Target, a DUF4258 domain-containing protein from Ureaplasma diversum: MSYYGIIKYKLTDHAISRLKQREPKFKDMSNIMISAHINQRLNNIRPAYTDTNGYLVYIDPYNHGYSFLINQDNIVITYTKRSINKGDFYAKRRW

Starting nanobody, numbered sequentially along the chain: QVQLQESGGGLVQAGGSLRLSCAASGNDFKYFSQGWYRQAPGKEREFVAAITSRGRTNYADSVKGRFTISRDNAKNTVYLQMNSLKPEDTAVYYCASNYGEYWGQGTQVTVSS

Co-folded model of the target and the binder:
């Protein structure tokens, strides 16, 4: 068994930065430890829906006001409030 | 956290060509969708072109067939090749990344008749 259990999702530096911004406990963790922690949150849940930009939206089970946006390659693109999780770039376009 | 720097704007005659570049900082470029918007004086910013991390492209109807977006993940750079330019293409062009969370400062394109 690996140190982290099952590691399926790769966090971008951007997503790590957003996690640290929202949850102060992550500021004291290495990126490796943050990745393990977030993978434990994600490995037991399913995406809630697919957004209009084609990202899978996973509601954070530890903080229901926030979601992970994850692409089809299991890359965690960002961590954002559910009501404001769309970028202006693709807000009205299907991809 | 991610900085975007546009280059390649300038003055060009109608029917001419320009190539815009947008260099990105950071390690996440290859995972982000990249795109171009433009804003003419007194008008709202409008979508021009986008390219996904996997290379799928989309264009505004007004530029289809004349503009081509591409990316070079090794150089952390996205390009906009603009051909057959028209005076109505005159605008400040902005590079954008990741849902528009990161924006460049803009580069001016002026197309004279």

All structures and effects on binding reported here come from computation, and none has been measured.

## Variant 1: E101G

E101G, in CDR3, is predicted to leave binding about unchanged. It removes an acidic side chain, but the nanobody cannot be placed reliably on the target with or without it, so there are no contacts to compare. The starting design remains the running best.

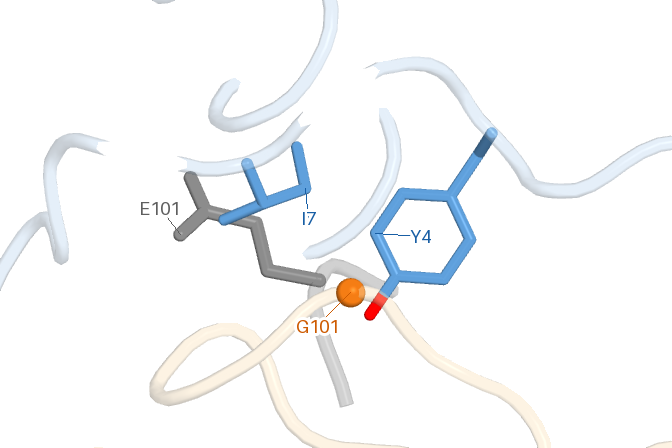
E101G near target Tyr4 and Ile7, with the old binder overlaid on the new pose, the old side chain in gray, the new in orange and target residues in blue. Each close-up shows one of several predicted models, with close polar atoms joined by dashes; the text goes by what most predictions agree on, which may be fewer bonds.

## Variant 2: N27Y/T57V/Y99I

N27Y/T57V/Y99I is expected to hurt. It puts a more hydrophobic residue in each CDR, yet the binding mode stays uncertain, so contacts cannot explain the decline. The mutations are dropped.

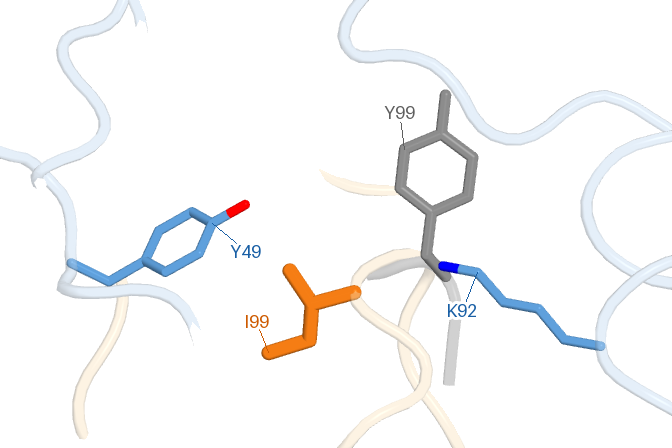
Y99I near target Tyr49 and Lys92, with the old binder overlaid on the new pose.

## Variant 3: Y31R/R54T

The calculation disfavors Y31R/R54T. CDR1 exchanges an aromatic ring for a positive charge, while CDR2 gives one up. Again there is no dependable pose to interpret, and the starting design stays.

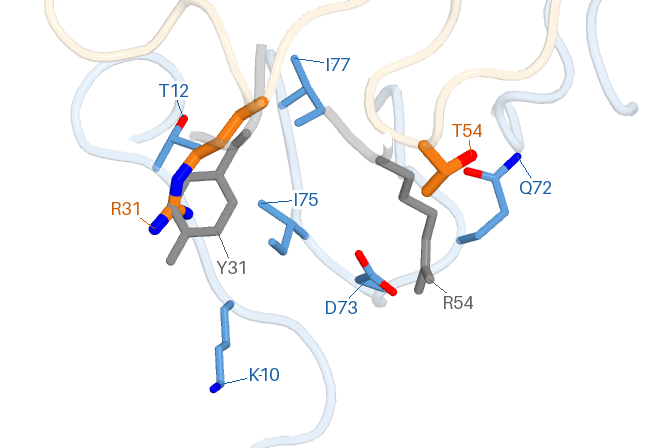
Y31R and R54T with target Lys10, Thr12, Gln72, Asp73, Ile75 and Ile77.

## Variant 4: S33T/Q34E/Y99G

S33T/Q34E/Y99G is predicted to improve binding greatly. A well-defined pose appears, in which the binder's Thr33 in CDR1 packs against target Asn53 and Tyr55. It also hydrogen-bonds to the backbone of Asn53 and, through its own backbone, to Tyr55. Neither Glu34 nor Gly99 of the binder keeps a steady contact.

Threonine adds a methyl group for packing while keeping serine's hydroxyl, and removing the bulky tyrosine may let CDR3 settle against the target. The contributions cannot be separated. All three mutations enter the new running best.

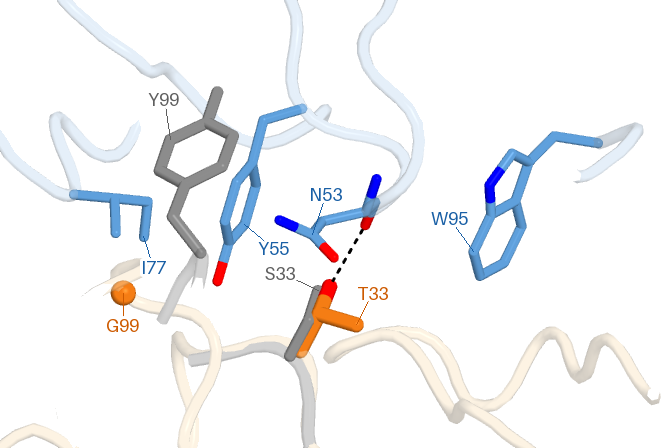
Y99G and S33T with target Asn53, Tyr55, Ile77 and Trp95, the old binder overlaid on the new pose.

## Variant 5: S53R

S53R is predicted to impair binding severely. The binder's Ser53 in CDR2 hydrogen-bonds to target Asn71, and with arginine there the pose becomes unreliable. A small polar residue probably fits this spot better than a long charged one. Serine stays.

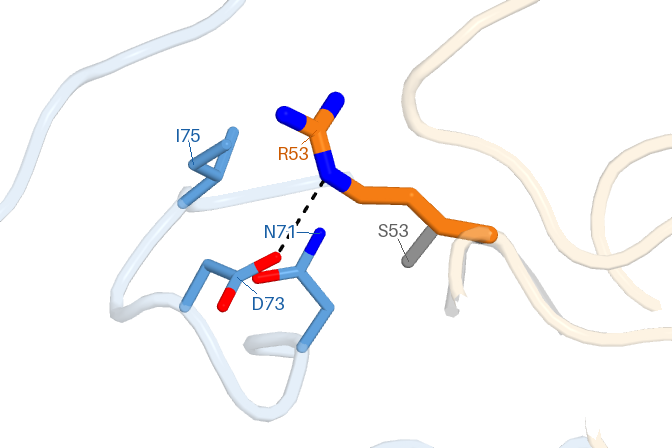
S53R beside target Asn71, Asp73 and Ile75.

## Variant 6: Y31V/N98Q

Y31V/N98Q is strongly disfavored by the calculation, and no clear pose survives. In the running best, binder Tyr31 lies against target Lys10, Thr12 and Ile75, with a backbone hydrogen bond to Asn71. Binder Asn98 only grazes target Asn53 and Tyr55. Valine may be too small to replace the ring, though the longer glutamine could also interfere. Neither is kept.

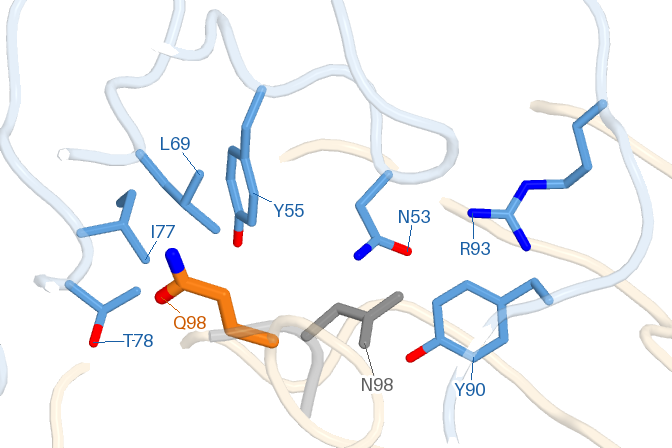
N98Q near target Asn53, Tyr55, Ile77 and Thr78, with the variant overlaid on the earlier pose.

## Variant 7: E101G

Tried on the current running best, E101G is predicted to diminish binding sharply. The binder's Glu101 forms a salt bridge with target Arg18 and hydrogen bonds to His14 and Thr78. Glycine can do none of this, and the nanobody adopts a different pose in which Gly101 just brushes target Lys10. A mutation that looked neutral in variant 1 is costly now, presumably because there is a defined interface to lose. Glutamate is retained.

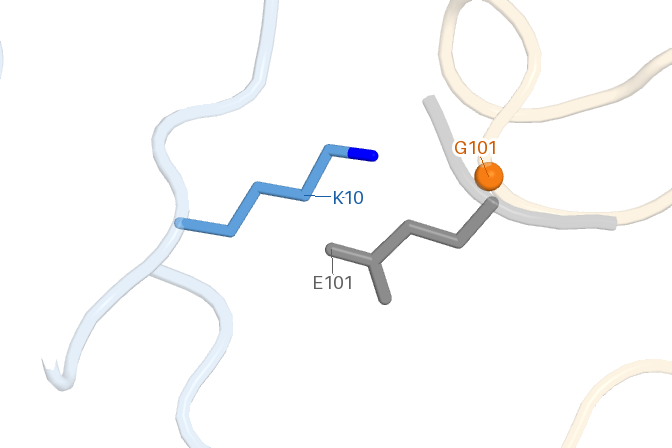
E101G near target Lys10, with the old binder overlaid on the new pose.

## Variant 8: N58S

N58S, in CDR2, is expected to help. Like asparagine, serine hydrogen-bonds to the backbone of target Arg94 and packs on Trp95. It gives up the contact with target Arg93, and binder Phe32 loses its packing on target His14. These losses do not explain the gain. Ser58 is carried into the new running best.

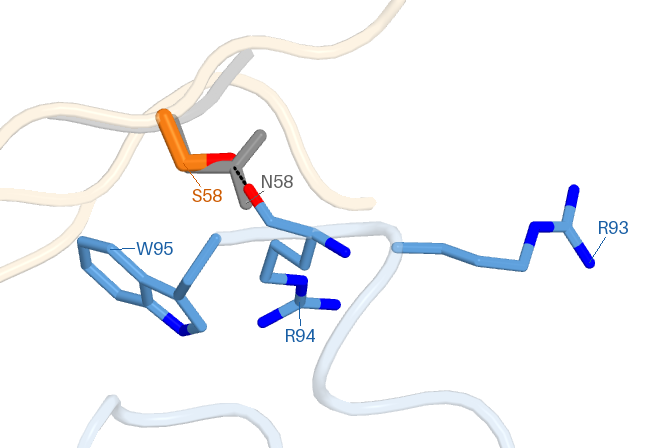
N58S with target Arg93, Arg94 and Trp95.

## Variant 9: S53R/S58R/E101G

S53R/S58R/E101G is expected to hurt badly. The binder's Arg53 gains a salt bridge with target Asp73, and its Phe32 regains target His14. Binder Arg58 leaves target Arg94 and Trp95 for a hydrogen bond to the Thr52 backbone, while Gly101 forfeits the links to target His14 and Arg18. S53R and E101G were each damaging alone, so the result says little against Arg58. A new salt bridge does not rescue the combination, which is discarded.

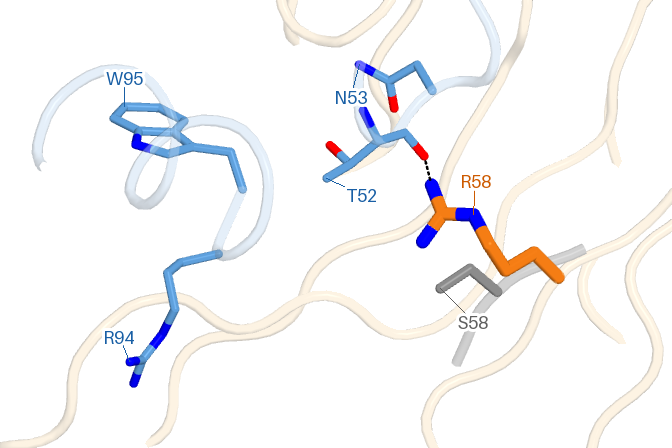
S58R with target Thr52, Asn53, Arg94 and Trp95.

## Variant 10: Y31R/S58Y/G99V/Y102W

The calculation heavily disfavors Y31R/S58Y/G99V/Y102W, which has no trustworthy pose. Arginine at binder position 31 would replace a packed ring and bring a positive charge near target Lys10. Tryptophan replaces binder Tyr102, which packs on and hydrogen-bonds to target His14, and positions 58 and 99 both grow. Any of these could be responsible, and the running best is unchanged.

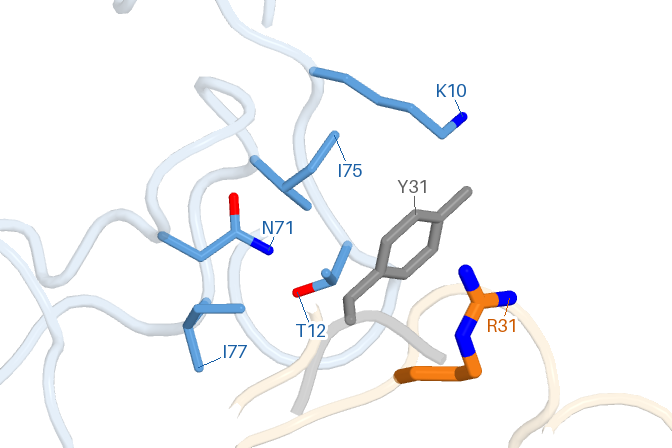
Y31R near target Lys10, Thr12, Asn71 and Ile75, with the variant overlaid on the earlier pose.

## Variant 11: S58R/G99P

S58R/G99P is predicted to boost binding. The binder's Arg58 keeps the packing on target Trp95 but lacks serine's hydrogen bond to the Arg94 backbone. Pro99 packs on target Asn53, which glycine hardly reached, while binder Glu101 loses its hydrogen bond to target His14. Arginine often lies favorably against a tryptophan ring, and proline may stiffen CDR3 with little added bulk, but neither effect is isolated. This pair is carried forward in the new running best.

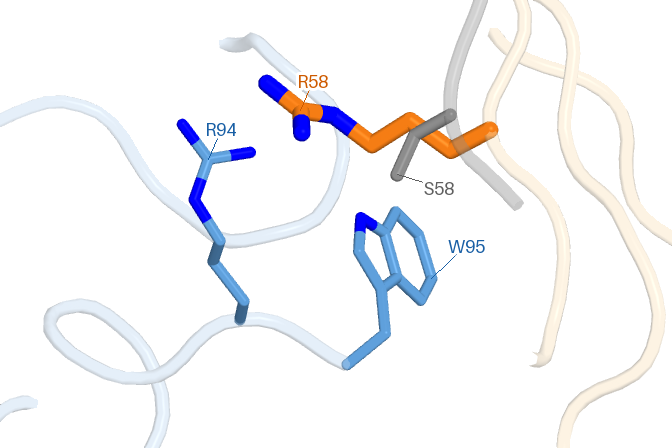
S58R with target Arg94 and Trp95.

## Variant 12: D28F/R58W

D28F/R58W is predicted to impair binding drastically, and the pose is no longer defined. The binder's Asp28 in CDR1 packs on target Thr12 and Asp13 and hydrogen-bonds to the backbone of Asp13 and His14, despite the nearby like charge. Phenylalanine's side chain cannot make those bonds. Tryptophan at binder position 58 may also fit poorly against target Trp95. Both mutations are dropped.

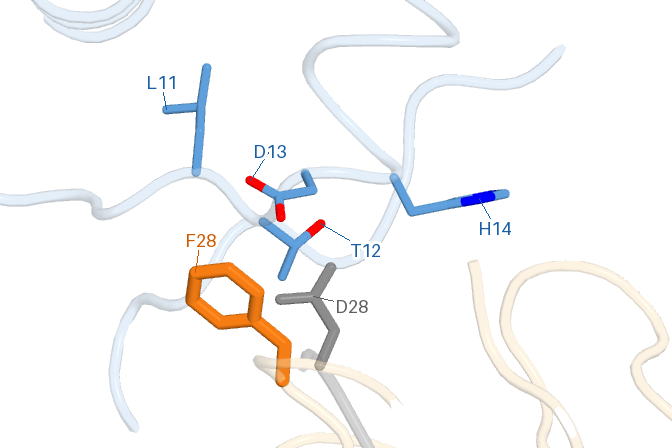
D28F with target Leu11, Thr12, Asp13 and His14.

## Variant 13: P99F

On its own, P99F is expected to hurt a great deal. The compact binder Pro99 rests on target Asn53, whereas phenylalanine leaves no credible pose. There is probably too little room for an aromatic ring, consistent with the gain when Tyr99 was removed in variant 4. The running best stands.

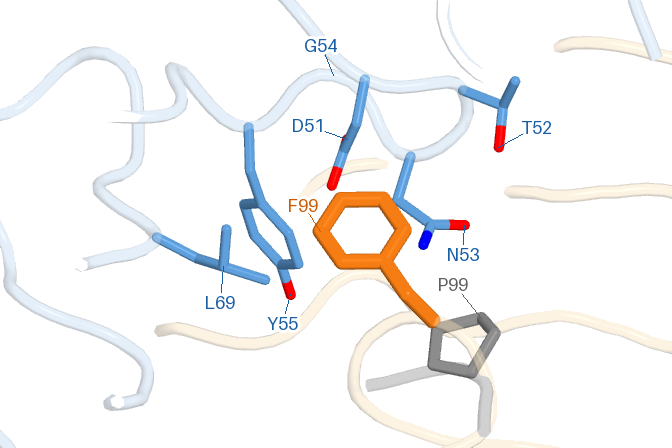
P99F near target Thr52, Asn53, Gly54 and Tyr55, with the variant overlaid on the earlier pose.

## Variant 14: Y31F/E34Q/P99G/Y102F

Y31F/E34Q/P99G/Y102F is favored by the calculation. Binder Phe31 keeps the packing on target Thr12 and Ile75 and the backbone bond to Asn71, losing only Lys10. Phe102 still packs on target His14, without tyrosine's hydrogen bond. Both hydroxyls therefore seem dispensable. Binder position 34 returns to glutamine and still has no steady contact.

Gly99 now makes a backbone hydrogen bond to target Asn53. The neighboring binder Asn98 gains one too, and also packs on and hydrogen-bonds to target Tyr55. A closer fit of CDR3 is a plausible source of the gain, though no single mutation can be credited. This becomes the running best.

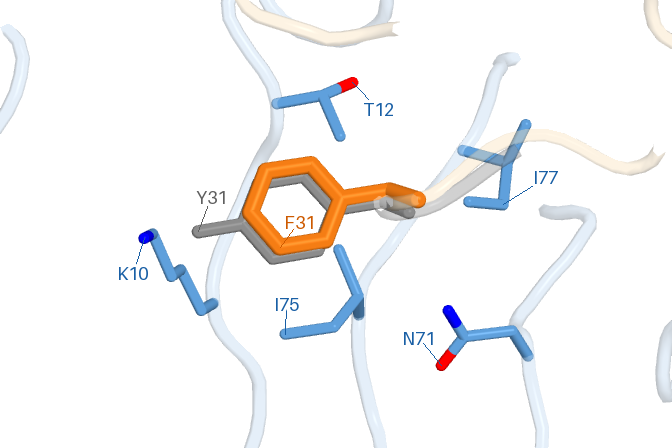
Y31F with target Lys10, Thr12, Asn71, Ile75 and Ile77.

## Variant 15: S53V/R58K/G99L

S53V/R58K/G99L is predicted to diminish binding greatly. Binder Leu99 packs on target Asn53, Tyr55, Phe89 and Tyr90 and makes a backbone bond to Tyr90, but loses glycine's bond to Asn53. The pose shifts: binder Thr33 parts from target Asn53, and Phe31 loses its bond to target Asn71. Lys58 keeps target Trp95 without arginine's bond to the Thr52 backbone, and Val53 loses serine's faint contacts with target Asn71 and Asp73. The new hydrophobic packing seems to come at the expense of established contacts. Nothing is kept.

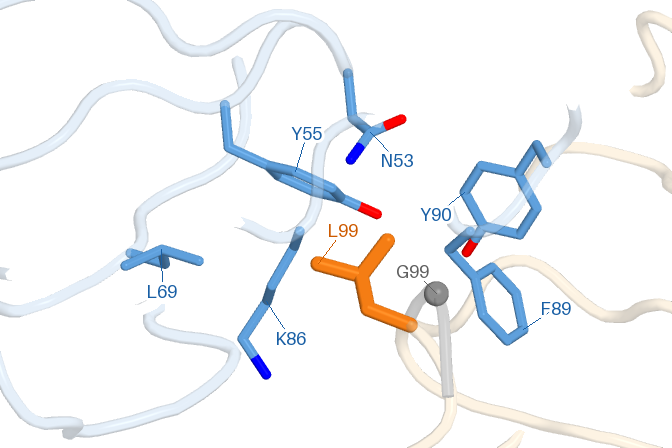
G99L with target Asn53, Tyr55, Phe89 and Tyr90.

## Variant 16: D28N/F102T

D28N/F102T is expected to hurt considerably. Asparagine at binder position 28 removes the like-charge pairing with target Asp13, but it loses the bonds to the Asp13 and His14 backbone and packs only on Thr12. Those residues lie at the start of a helix, where exposed backbone NH groups suit a carboxylate, which may outweigh the repulsion. Binder Thr102 fails to hold target His14, and Glu101 loses its packing there along with its contacts to target Thr78. The two effects are confounded, and both mutations are rejected.

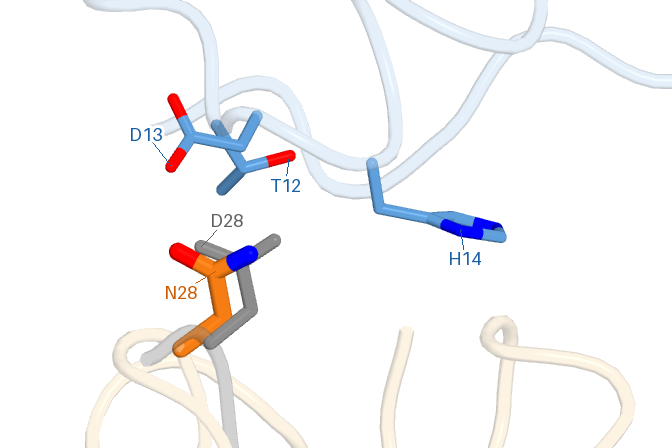
D28N with target Thr12, Asp13 and His14.

## Variant 17: F31Y/T33F

The calculation strongly disfavors F31Y/T33F. Binder Phe33 extends its packing to target Trp95 but cannot make threonine's hydrogen bond to the Asn53 backbone. The pose shifts, breaking the binder's contacts from Tyr31 to target Asn71, Arg54 to target Gln72, Arg58 to target Thr52 and Gly99 to target Asn53. Since Tyr31 was tolerated earlier, the bulky Phe33 is the likelier cause. The running best holds.

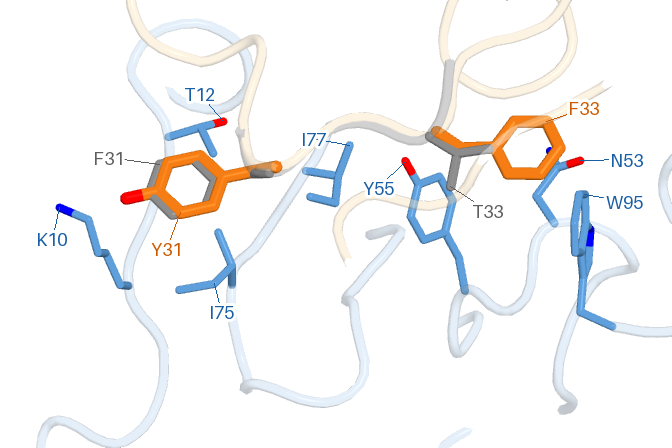
F31Y and T33F with target Thr12, Asn53, Tyr55, Ile75 and Trp95.

## Variant 18: D28Y/T33R

D28Y/T33R is predicted to impair binding severely. Large side chains replace the binder's Asp28, bonded to the target backbone at Asp13 and His14, and Thr33, fitted against target Asn53 and Tyr55. Either could dislodge CDR1, and no reliable pose remains. Neither is adopted.

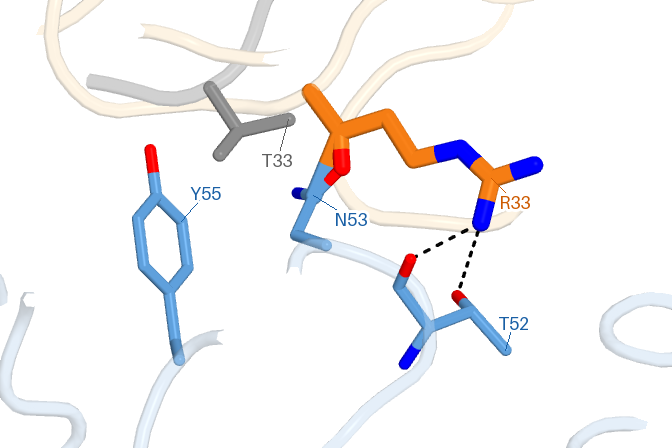
T33R with target Thr52, Asn53 and Tyr55.

## Variant 19: F32W/T33S/G99L

F32W/T33S/G99L is expected to hurt badly, and its placement on the target is uncertain. Binder Phe32 packs between target His14 and Ile77, where tryptophan may be too large. Serine lacks Thr33's methyl group, and leucine adds bulk where Gly99 meets target Asn53. The blame cannot be divided, and the variant is discarded.

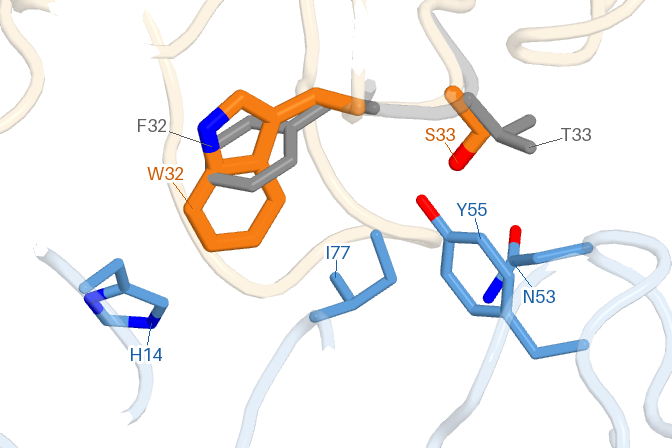
F32W and T33S near target His14, Asn53, Tyr55 and Ile77, with the variant overlaid on the earlier pose.

## Final design

The best design overall is variant 14, which differs from the start by Y31F/S33T/N58R/Y99G/Y102F. It has a confidently modelled interface and is predicted to bind far better than the starting nanobody.

Final sequence: QVQLQESGGGLVQAGGSLRLSCAASGNDFKFFTQGWYRQAPGKEREFVAAITSRGRTRYADSVKGRFTISRDNAKNTVYLQMNSLKPEDTAVYYCASNGGEFWGQGTQVTVSS

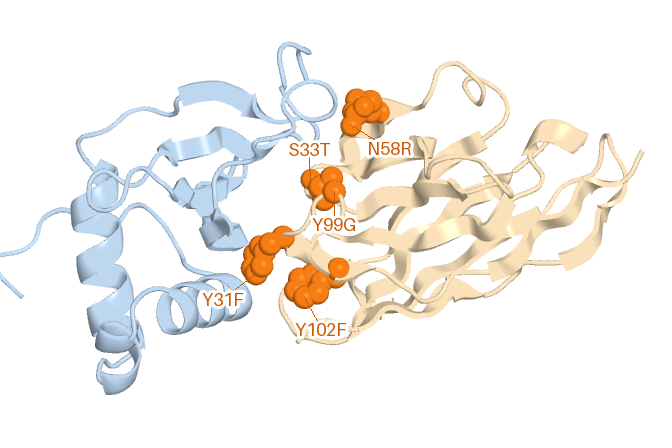
The final complex, with the target in pale blue, the binder in pale orange and side chains that differ from the start as orange spheres.

## What this target wants

In CDR1, the predictions favor aspartate at position 28 facing the target backbone at Asp13 and His14, phenylalanine or tyrosine at 31 against target Thr12 and Ile75, and phenylalanine at 32 against target His14 and Ile77. Position 33 does best with threonine, small and able to hydrogen-bond, beside target Asn53 and Tyr55.

In CDR2, they favor keeping serine at 53. The binder's Thr52, Arg56 and Arg58 gather around target Trp95, although serine also works at 58, and binder Arg54 forms a salt bridge with target Asp73. Binder positions 52 and 56 were never varied, so their roles rest on the model alone.

In CDR3, they favor asparagine at 98 and a compact glycine or proline at 99, close to target Asn53 and Tyr55. Glutamate at 101 pairs with target Arg18, His14 and Thr78, and an aromatic ring at 102 packs on that same histidine.

The clearest changes to avoid, each tested alone, are removing the binder's Glu101 side chain, arginine at 53 and phenylalanine at 99. Combined mutations also argue against replacing Asp28, losing the rings at 31 and 102, or adding bulk at 33. Throughout, the predictions favor preserving the network of polar contacts over extra packing that shifts the pose.